# Designing a minibinder against an Actinomycetes LysR family transcriptional regulator

Target sequence: MNERELRTFVAIVEAGRMDRAATTLGYSQPAVSYQIKCLEQELGTRLFLRHPDGTELTKDGAMVLPAARAVLTLLDGIKEVATRDIRDPVGLRVSG

Starting binder sequence: MSRRERRRRESRRILRRLLRQVGRILALLAAAMRRRTPERLAALQRDLAEMEATIEAHSGYAVVRRFRQAHRYLARSVDILYAD

Predicted structure:
């Protein structure tokens, strides 16, 4: 599970369709679909239902969405340091 | 040590505490996704309250701003997971 997978997940939710998310991210639709499959395999659950009109969140997808946004919010905070010349926050990847 | 250096040291201390709290909440949330129990809900609620208290105690530090937003998102995940 990595940042790209989480950002791809959130982008699909915000766009409502994988093809629109792919356009927004600058990726192909197969690349977007692969990122989501990887995330679903790591979580052991499906995040989206197939839908003729687009993509719909599962119940697990609806639960994962706020958790993904929390992680991304903190990662964005770490990246903000480079543009503001302020004290660096400790990264989320600290093991131990 | 200067006043500015003391404030920077305090900000790093607050950041490390909040990151540990978030890490514990994320681990509990991942466990609850696999097997939902009342004990895990109680622990999540306690840890969310602890994080909120830390944020409020240090509301004058810029570092807590993104953690306040993260707290709202984590609380939402718990609500959705345990909805009837």
């Amino acid at each position: 599970m990595n940042e790209r997978e989480l950002r791809t997940f959130v982008a699909i939710v915000e766009a409502g369709r994988m093809d629109r998310a792919a356009t927004t991210l600058g990726y192909s639709q197969p690349a977007v679909s692969y990122q989501i499959k990887c995330l679903e395999q790591e979580l052991g659950t499906r995040l989206f239902l197939r839908h003729p009109d687009g993509t719909e969140l599962t119940k697990d997808g609806a639960m994962v969405l706020p958790a993904a946004r929390a992680v991304l919010t903190l990662l964005d905070g770490i990246k903000e340091v480079a543009t503001r010349d302020i004290r660096d926050p400790v990264g989320l990847r600290v093991s131990g | 040590m200067s006043r500015r250096e003391r404030r920077r040291r305090e900000s790093r201390r607050i950041l490390r505490r909040l990151l540990r709290q978030v890490g514990r909440i994320l681990a509990l949330l991942a466990a609850a996704m696999r097997r939902r129990t009342p004990e895990r809900l109680a622990a999540l609620q306690r840890d969310l309250a602890e994080m909120e208290a830390t944020i409020e105690a240090h509301s004058g530090y810029a570092v807590v701003r993104r953690f306040r937003q993260a707290h709202r998102y984590l609380a939402r995940s718990v609500d959705i997971l345990y909805a009837d």

Every structure and binding effect here is computed, not measured.

## 1. Ser77 to Val

Would changing binder Ser77 to Val leave predicted binding unaffected?

No, predicted binding drops, so the starting design remains the parent sequence. Neither it nor this helix 3 variant has a reliable placement on the target, so contacts cannot explain the loss.

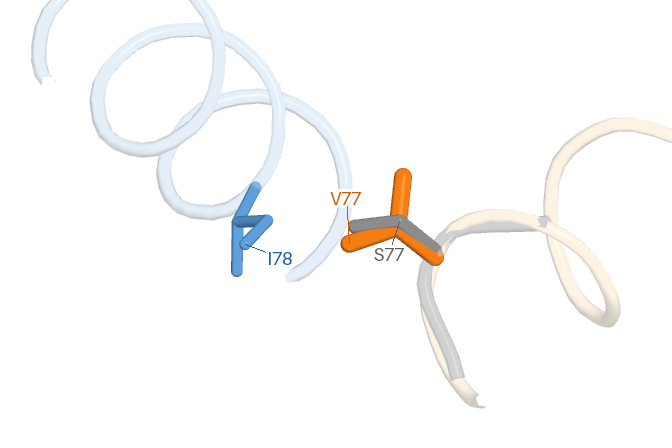
Ser77 to Val near target Ile78, with the old binder overlaid on the new pose (old side chain gray, new orange, target residues blue). Each close-up shows one of several predicted models, with close polar atoms joined by dashes; the description keeps to bonds found in a majority of the models.

## 2. Arg4 to Pro

Is binder Arg4 to Pro a gain or a loss?

Seemingly neither, by prediction. Proline can disrupt a helix, but this early position in helix 1 may tolerate it. The binder's placement stays uncertain.

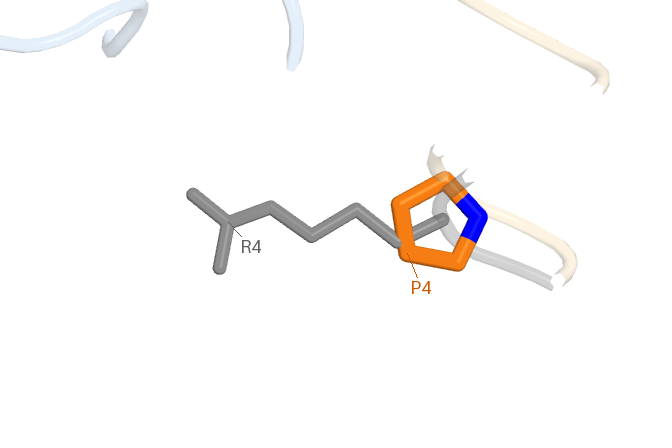
Arg4 to Pro, with no target residue close enough to draw.

## 3. Ile80 to Asp

Is weaker binding predicted for binder Ile80 to Asp?

No, comparable binding is predicted. Helix 3 trades a hydrophobic side chain for an acidic one without finding a convincing fit.

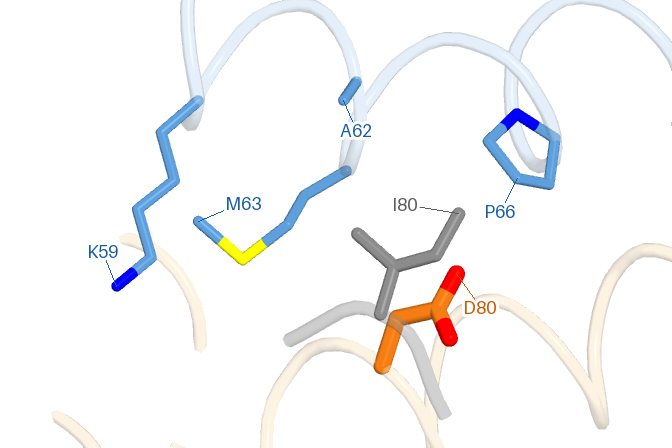
Ile80 to Asp, with target Lys59, Ala62, Met63 and Pro66.

## 4. Arg9 to Lys

Is it true that binder Arg9 to Lys leaves modelled binding unaffected?

Yes, predicted binding is essentially unchanged. The substitution keeps a positive charge on helix 1, and the interface remains unresolved.

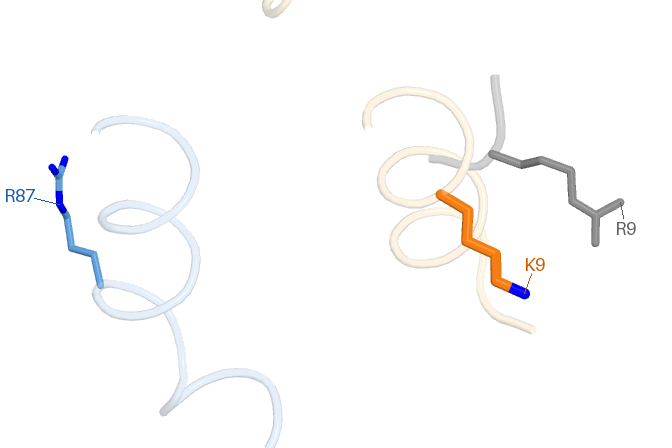
Arg9 to Lys, with target Arg87.

## 5. Tyr73 to Val

Does binder Tyr73 to Val help or hurt computed binding?

It is predicted to hurt. Valine's β-branched side chain suits helices poorly and may unsettle helix 3, though there are no dependable contacts to compare.

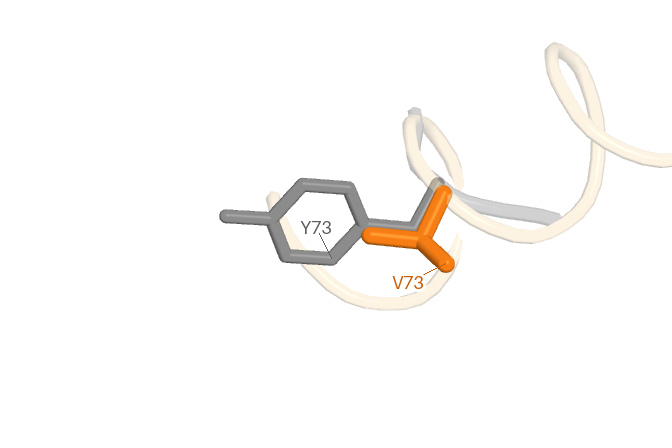
Tyr73 to Val, with the old binder overlaid on the new pose and no target residue near enough to show.

## 6. Ala70 to Tyr

Is binder Ala70 to Tyr expected to weaken binding?

Yes, weaker binding is expected. A large ring may crowd this spot on helix 3, a tentative reading because neither design docks convincingly.

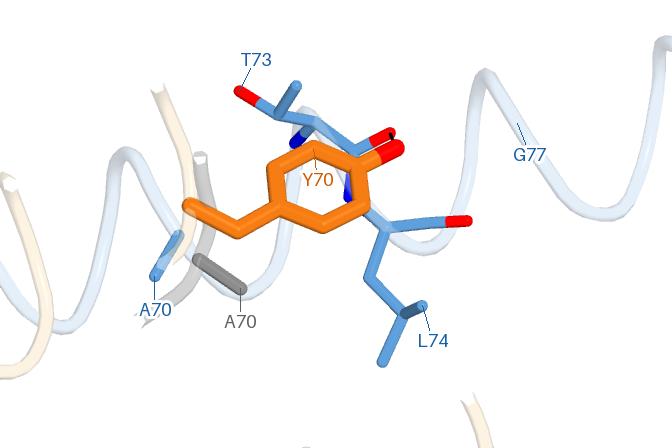
Binder Ala70 to Tyr, with target Ala70, Thr73, Leu74 and Gly77.

## 7. Arg9 to Tyr

Would predicted binding stay the same with binder Arg9 to Tyr?

Yes, computed binding hardly moves. Like lysine, an aromatic ring at this helix 1 position leaves the pose undetermined.

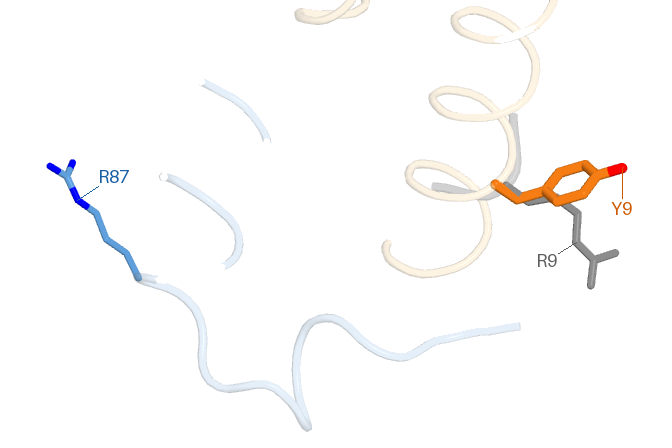
Arg9 to Tyr, with target Arg87.

## 8. Arg65 to Lys

Is binder Arg65 to Lys a gain or a loss for modelled binding?

The prediction is a wash. Helix 3 retains its charge, and no trustworthy interface emerges.

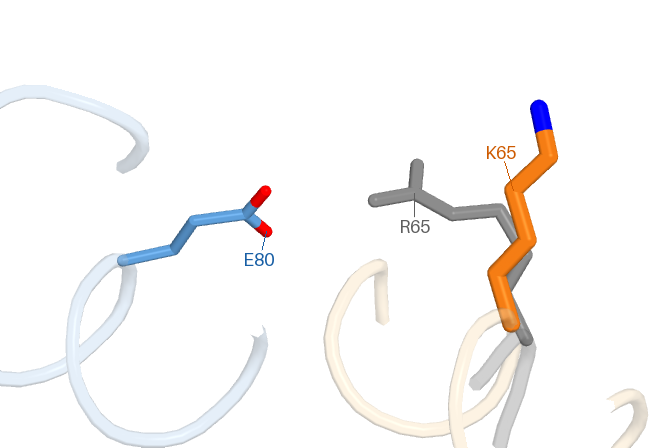
Arg65 to Lys, with target Glu80.

## 9. Arg66 to Val

Would binder Arg66 to Val be expected to reduce binding?

No, similar binding is expected. The variant does take a defined position, with Val66 on helix 3 resting against target Thr73 and Leu74, but it is not carried forward.

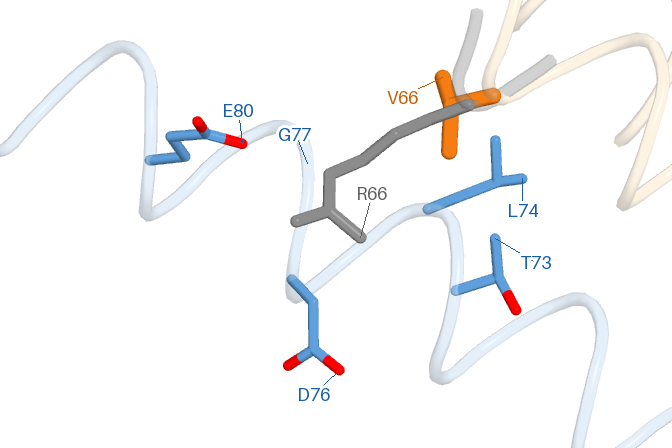
Arg66 to Val, with target Thr73, Leu74, Asp76, Gly77 and Glu80.

## 10. Tyr73 to Ile

Does binder Tyr73 to Ile leave computed binding as it is?

No, predicted binding falls. Contacts are uncertain before and after, but isoleucine is β-branched like valine, suggesting that this shape suits the position poorly.

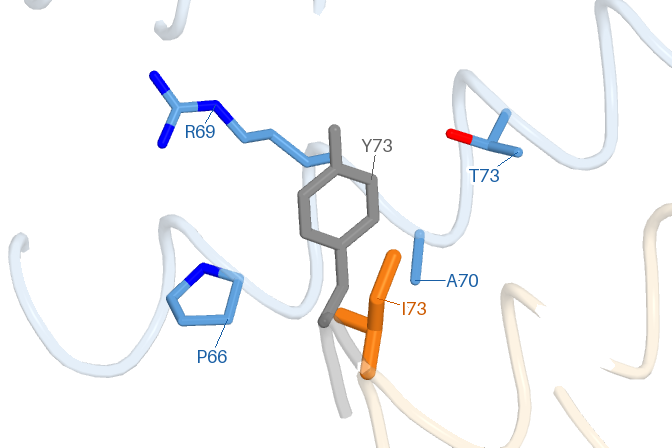
Tyr73 to Ile, with target Pro66, Arg69, Ala70 and Thr73.

## 11. Arg66 to Lys

Would you call binder Arg66 to Lys a gain or a loss?

Seemingly neither, as modelled. Where arginine has no assignable contacts, lysine lies against target Thr73 and Gly77. The starting design is still the parent sequence.

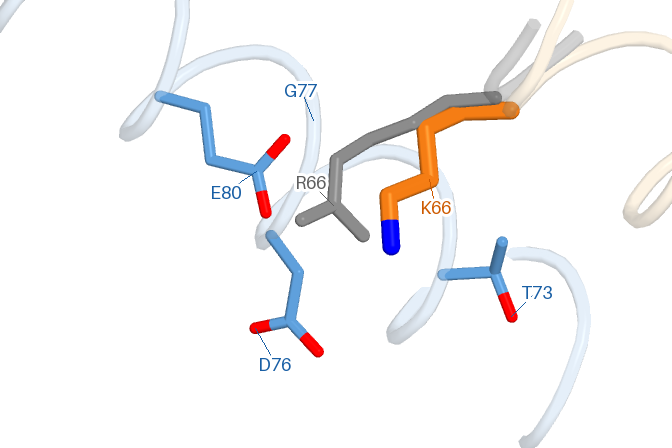
Arg66 to Lys, with target Thr73, Asp76, Gly77 and Glu80.

## 12. Arg66 to Tyr

Is weaker binding expected from binder Arg66 to Tyr?

No, better binding is expected, and this variant becomes the parent sequence. The uncertain pose resolves, with binder Tyr66 covering target Gly77 and hydrogen bonding to target Glu80. Glycine lacks a side chain, leaving room for a ring. Neither valine nor lysine makes the hydrogen bond, so that bond and the ring's fit plausibly explain the gain.

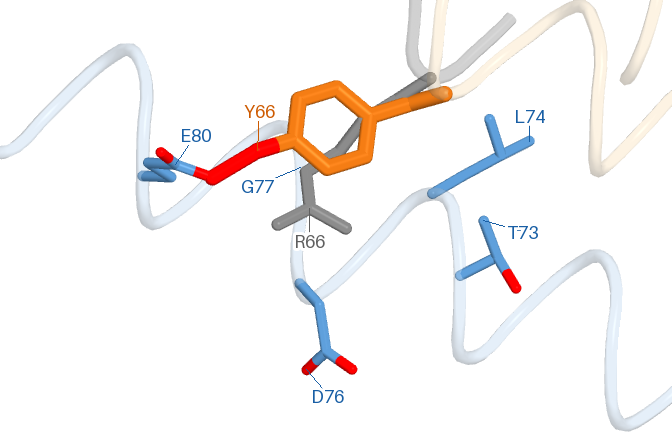
Arg66 to Tyr, with target Thr73, Leu74, Asp76, Gly77 and Glu80.

## 13. Ile80 to Leu

Is it true that binder Ile80 to Leu leaves modelled binding unaffected?

No, predicted binding drops. Isoleucine nestles against target Ala62, Met63 and Pro66, whereas leucine keeps only Pro66. Binder Arg65 also loses a potentially repulsive approach to target Arg84, apparently too little to offset the poorer fit. Ile80 stays.

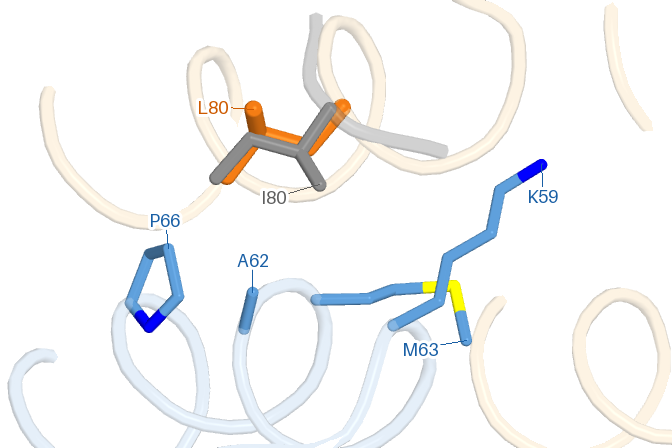
Ile80 to Leu, with target Lys59, Ala62, Met63 and Pro66.

## 14. Tyr66 to Ile

Is binder Tyr66 to Ile a gain or a loss?

A large loss is predicted. Without tyrosine's contacts to target Gly77 and Glu80, the binder can no longer be placed reliably. Isoleucine has neither ring nor hydroxyl, which supports the idea that these anchor the pose. Tyr66 stays.

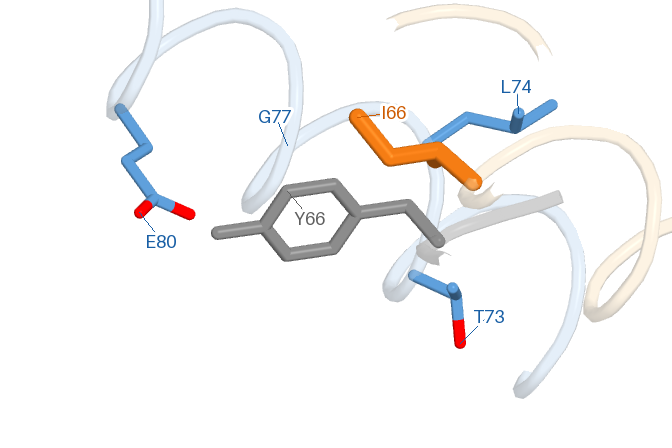
Tyr66 to Ile, with target Thr73, Leu74, Gly77 and Glu80.

## 15. Leu15 to Met

Is binder Leu15 to Met expected to weaken binding?

No, stronger binding is expected, and Met15 joins the parent sequence. Leucine at this helix 1 position makes no lasting target contact, while the longer, flexible methionine just grazes target Ile78. Binder Arg65 also ceases to sit near target Arg84. Both changes may help, but neither clearly explains the gain.

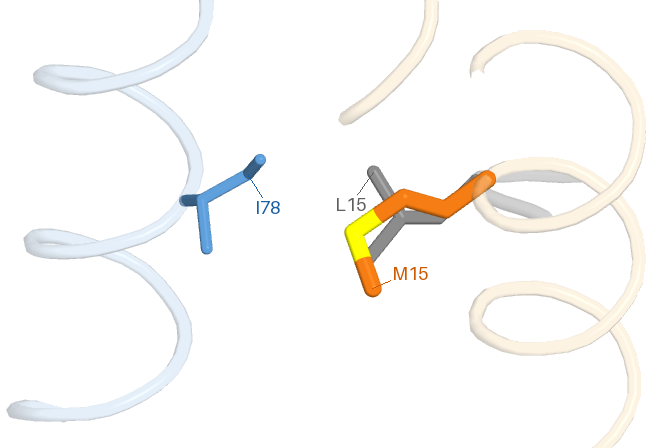
Leu15 to Met, with target Ile78.

## 16. Ile80 to Leu alongside Met15

With Met15 present, would binder Ile80 to Leu leave computed binding unaffected?

No, predicted binding falls sharply, so Ile80 is retained. Here isoleucine meets target Ala62 and Met63, while leucine reaches only Pro66. The two side chains are isomers, so the position of the branch probably matters.

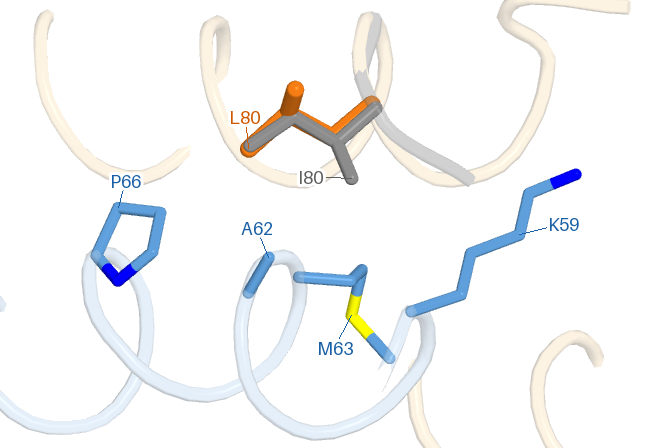
Ile80 to Leu, with target Lys59, Ala62, Met63 and Pro66.

## 17. Ser77 to Val alongside Met15 and Tyr66

In this parent sequence, does binder Ser77 to Val help or hurt?

It is predicted to hurt greatly, so Ser77 stays. Serine sits against target Met63 and hydrogen bonds to the backbone of Met63 and Ala67. With valine, no credible pose remains. Its added bulk and missing hydroxyl probably suit this close approach poorly, consistent with the first variant.

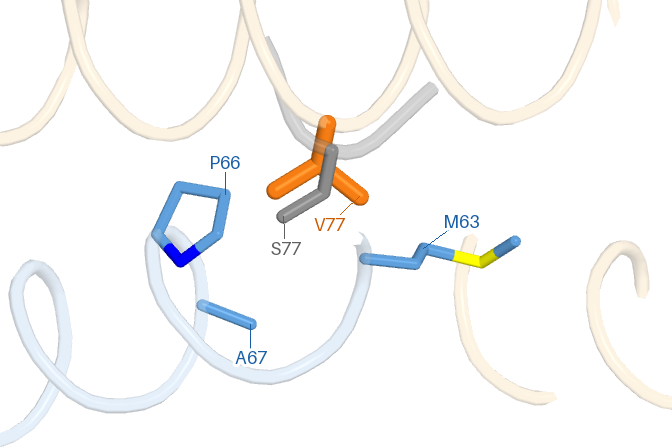
Ser77 to Val, with target Met63, Pro66 and Ala67.

## 18. Tyr73 to Asp

Is weaker binding predicted for binder Tyr73 to Asp?

No, far better binding is predicted, and the substitution is kept. Tyrosine contacts target Pro66, Arg69 and Ala70. Aspartate retains Pro66 and Ala70, and neighbouring binder Leu74 newly meets target Ala67.

Removing the ring may let the helices settle together. Smaller size alone seems insufficient, since valine and isoleucine fare worse than tyrosine, albeit in the starting design. The negative charge might suit target Arg69, but no salt bridge appears, so the contacts explain the gain only partly.

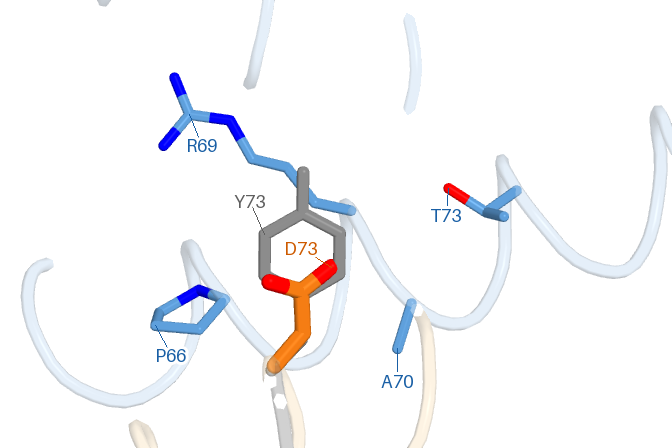
Tyr73 to Asp, with target Pro66, Arg69, Ala70 and Thr73.

## The resulting design

The best design combines Leu15 to Met, Arg66 to Tyr and Tyr73 to Asp. It is predicted to bind far better than the start, through a confidently modelled interface.

Final sequence: MSRRERRRRESRRIMRRLLRQVGRILALLAAAMRRRTPERLAALQRDLAEMEATIEAHSGYAVVRYFRQAHRDLARSVDILYAD

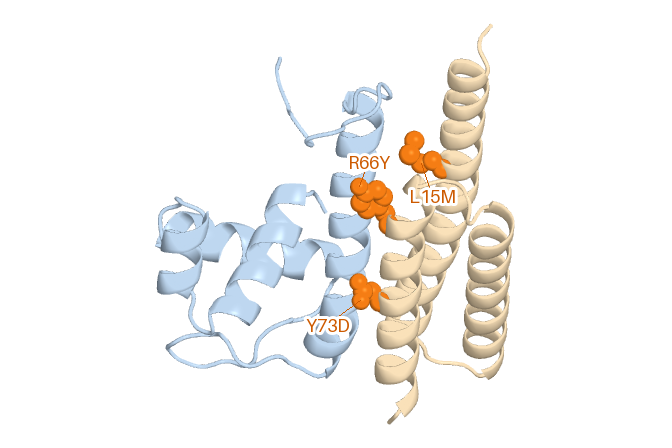
The final complex, with the target pale blue, the binder pale orange and the substituted side chains as orange spheres.

## What this target wants from a binder

The predictions favor binder helix 3 lying along a helical, largely nonpolar target surface. They prefer tyrosine at binder position 66 for target Gly77 and Glu80, and a short aspartate at binder 73 beside target Pro66 and Ala70. Binder 77 suits a small hydroxyl that reaches the target backbone, and binder 80 suits isoleucine against target Ala62, Met63 and Pro66.

Other modelled contacts are untested by substitution. Binder Leu19, Val22 and Leu26 meet target Ile78, Leu74 and Val71 respectively, while binder Met33 lies among target Leu43, Thr45, Asp60 and Met63. Binder Phe67 and Leu74 extend this hydrophobic face. The predictions also support keeping binder Ala70 small and binder Arg65 positive for its salt bridge to target Glu80.

In the binder, they disfavor isoleucine at 66, tyrosine at 70, valine or isoleucine at 73, valine at 77 and leucine at 80. Shape and well-placed hydrogen bonds appear to count for more than hydrophobicity alone.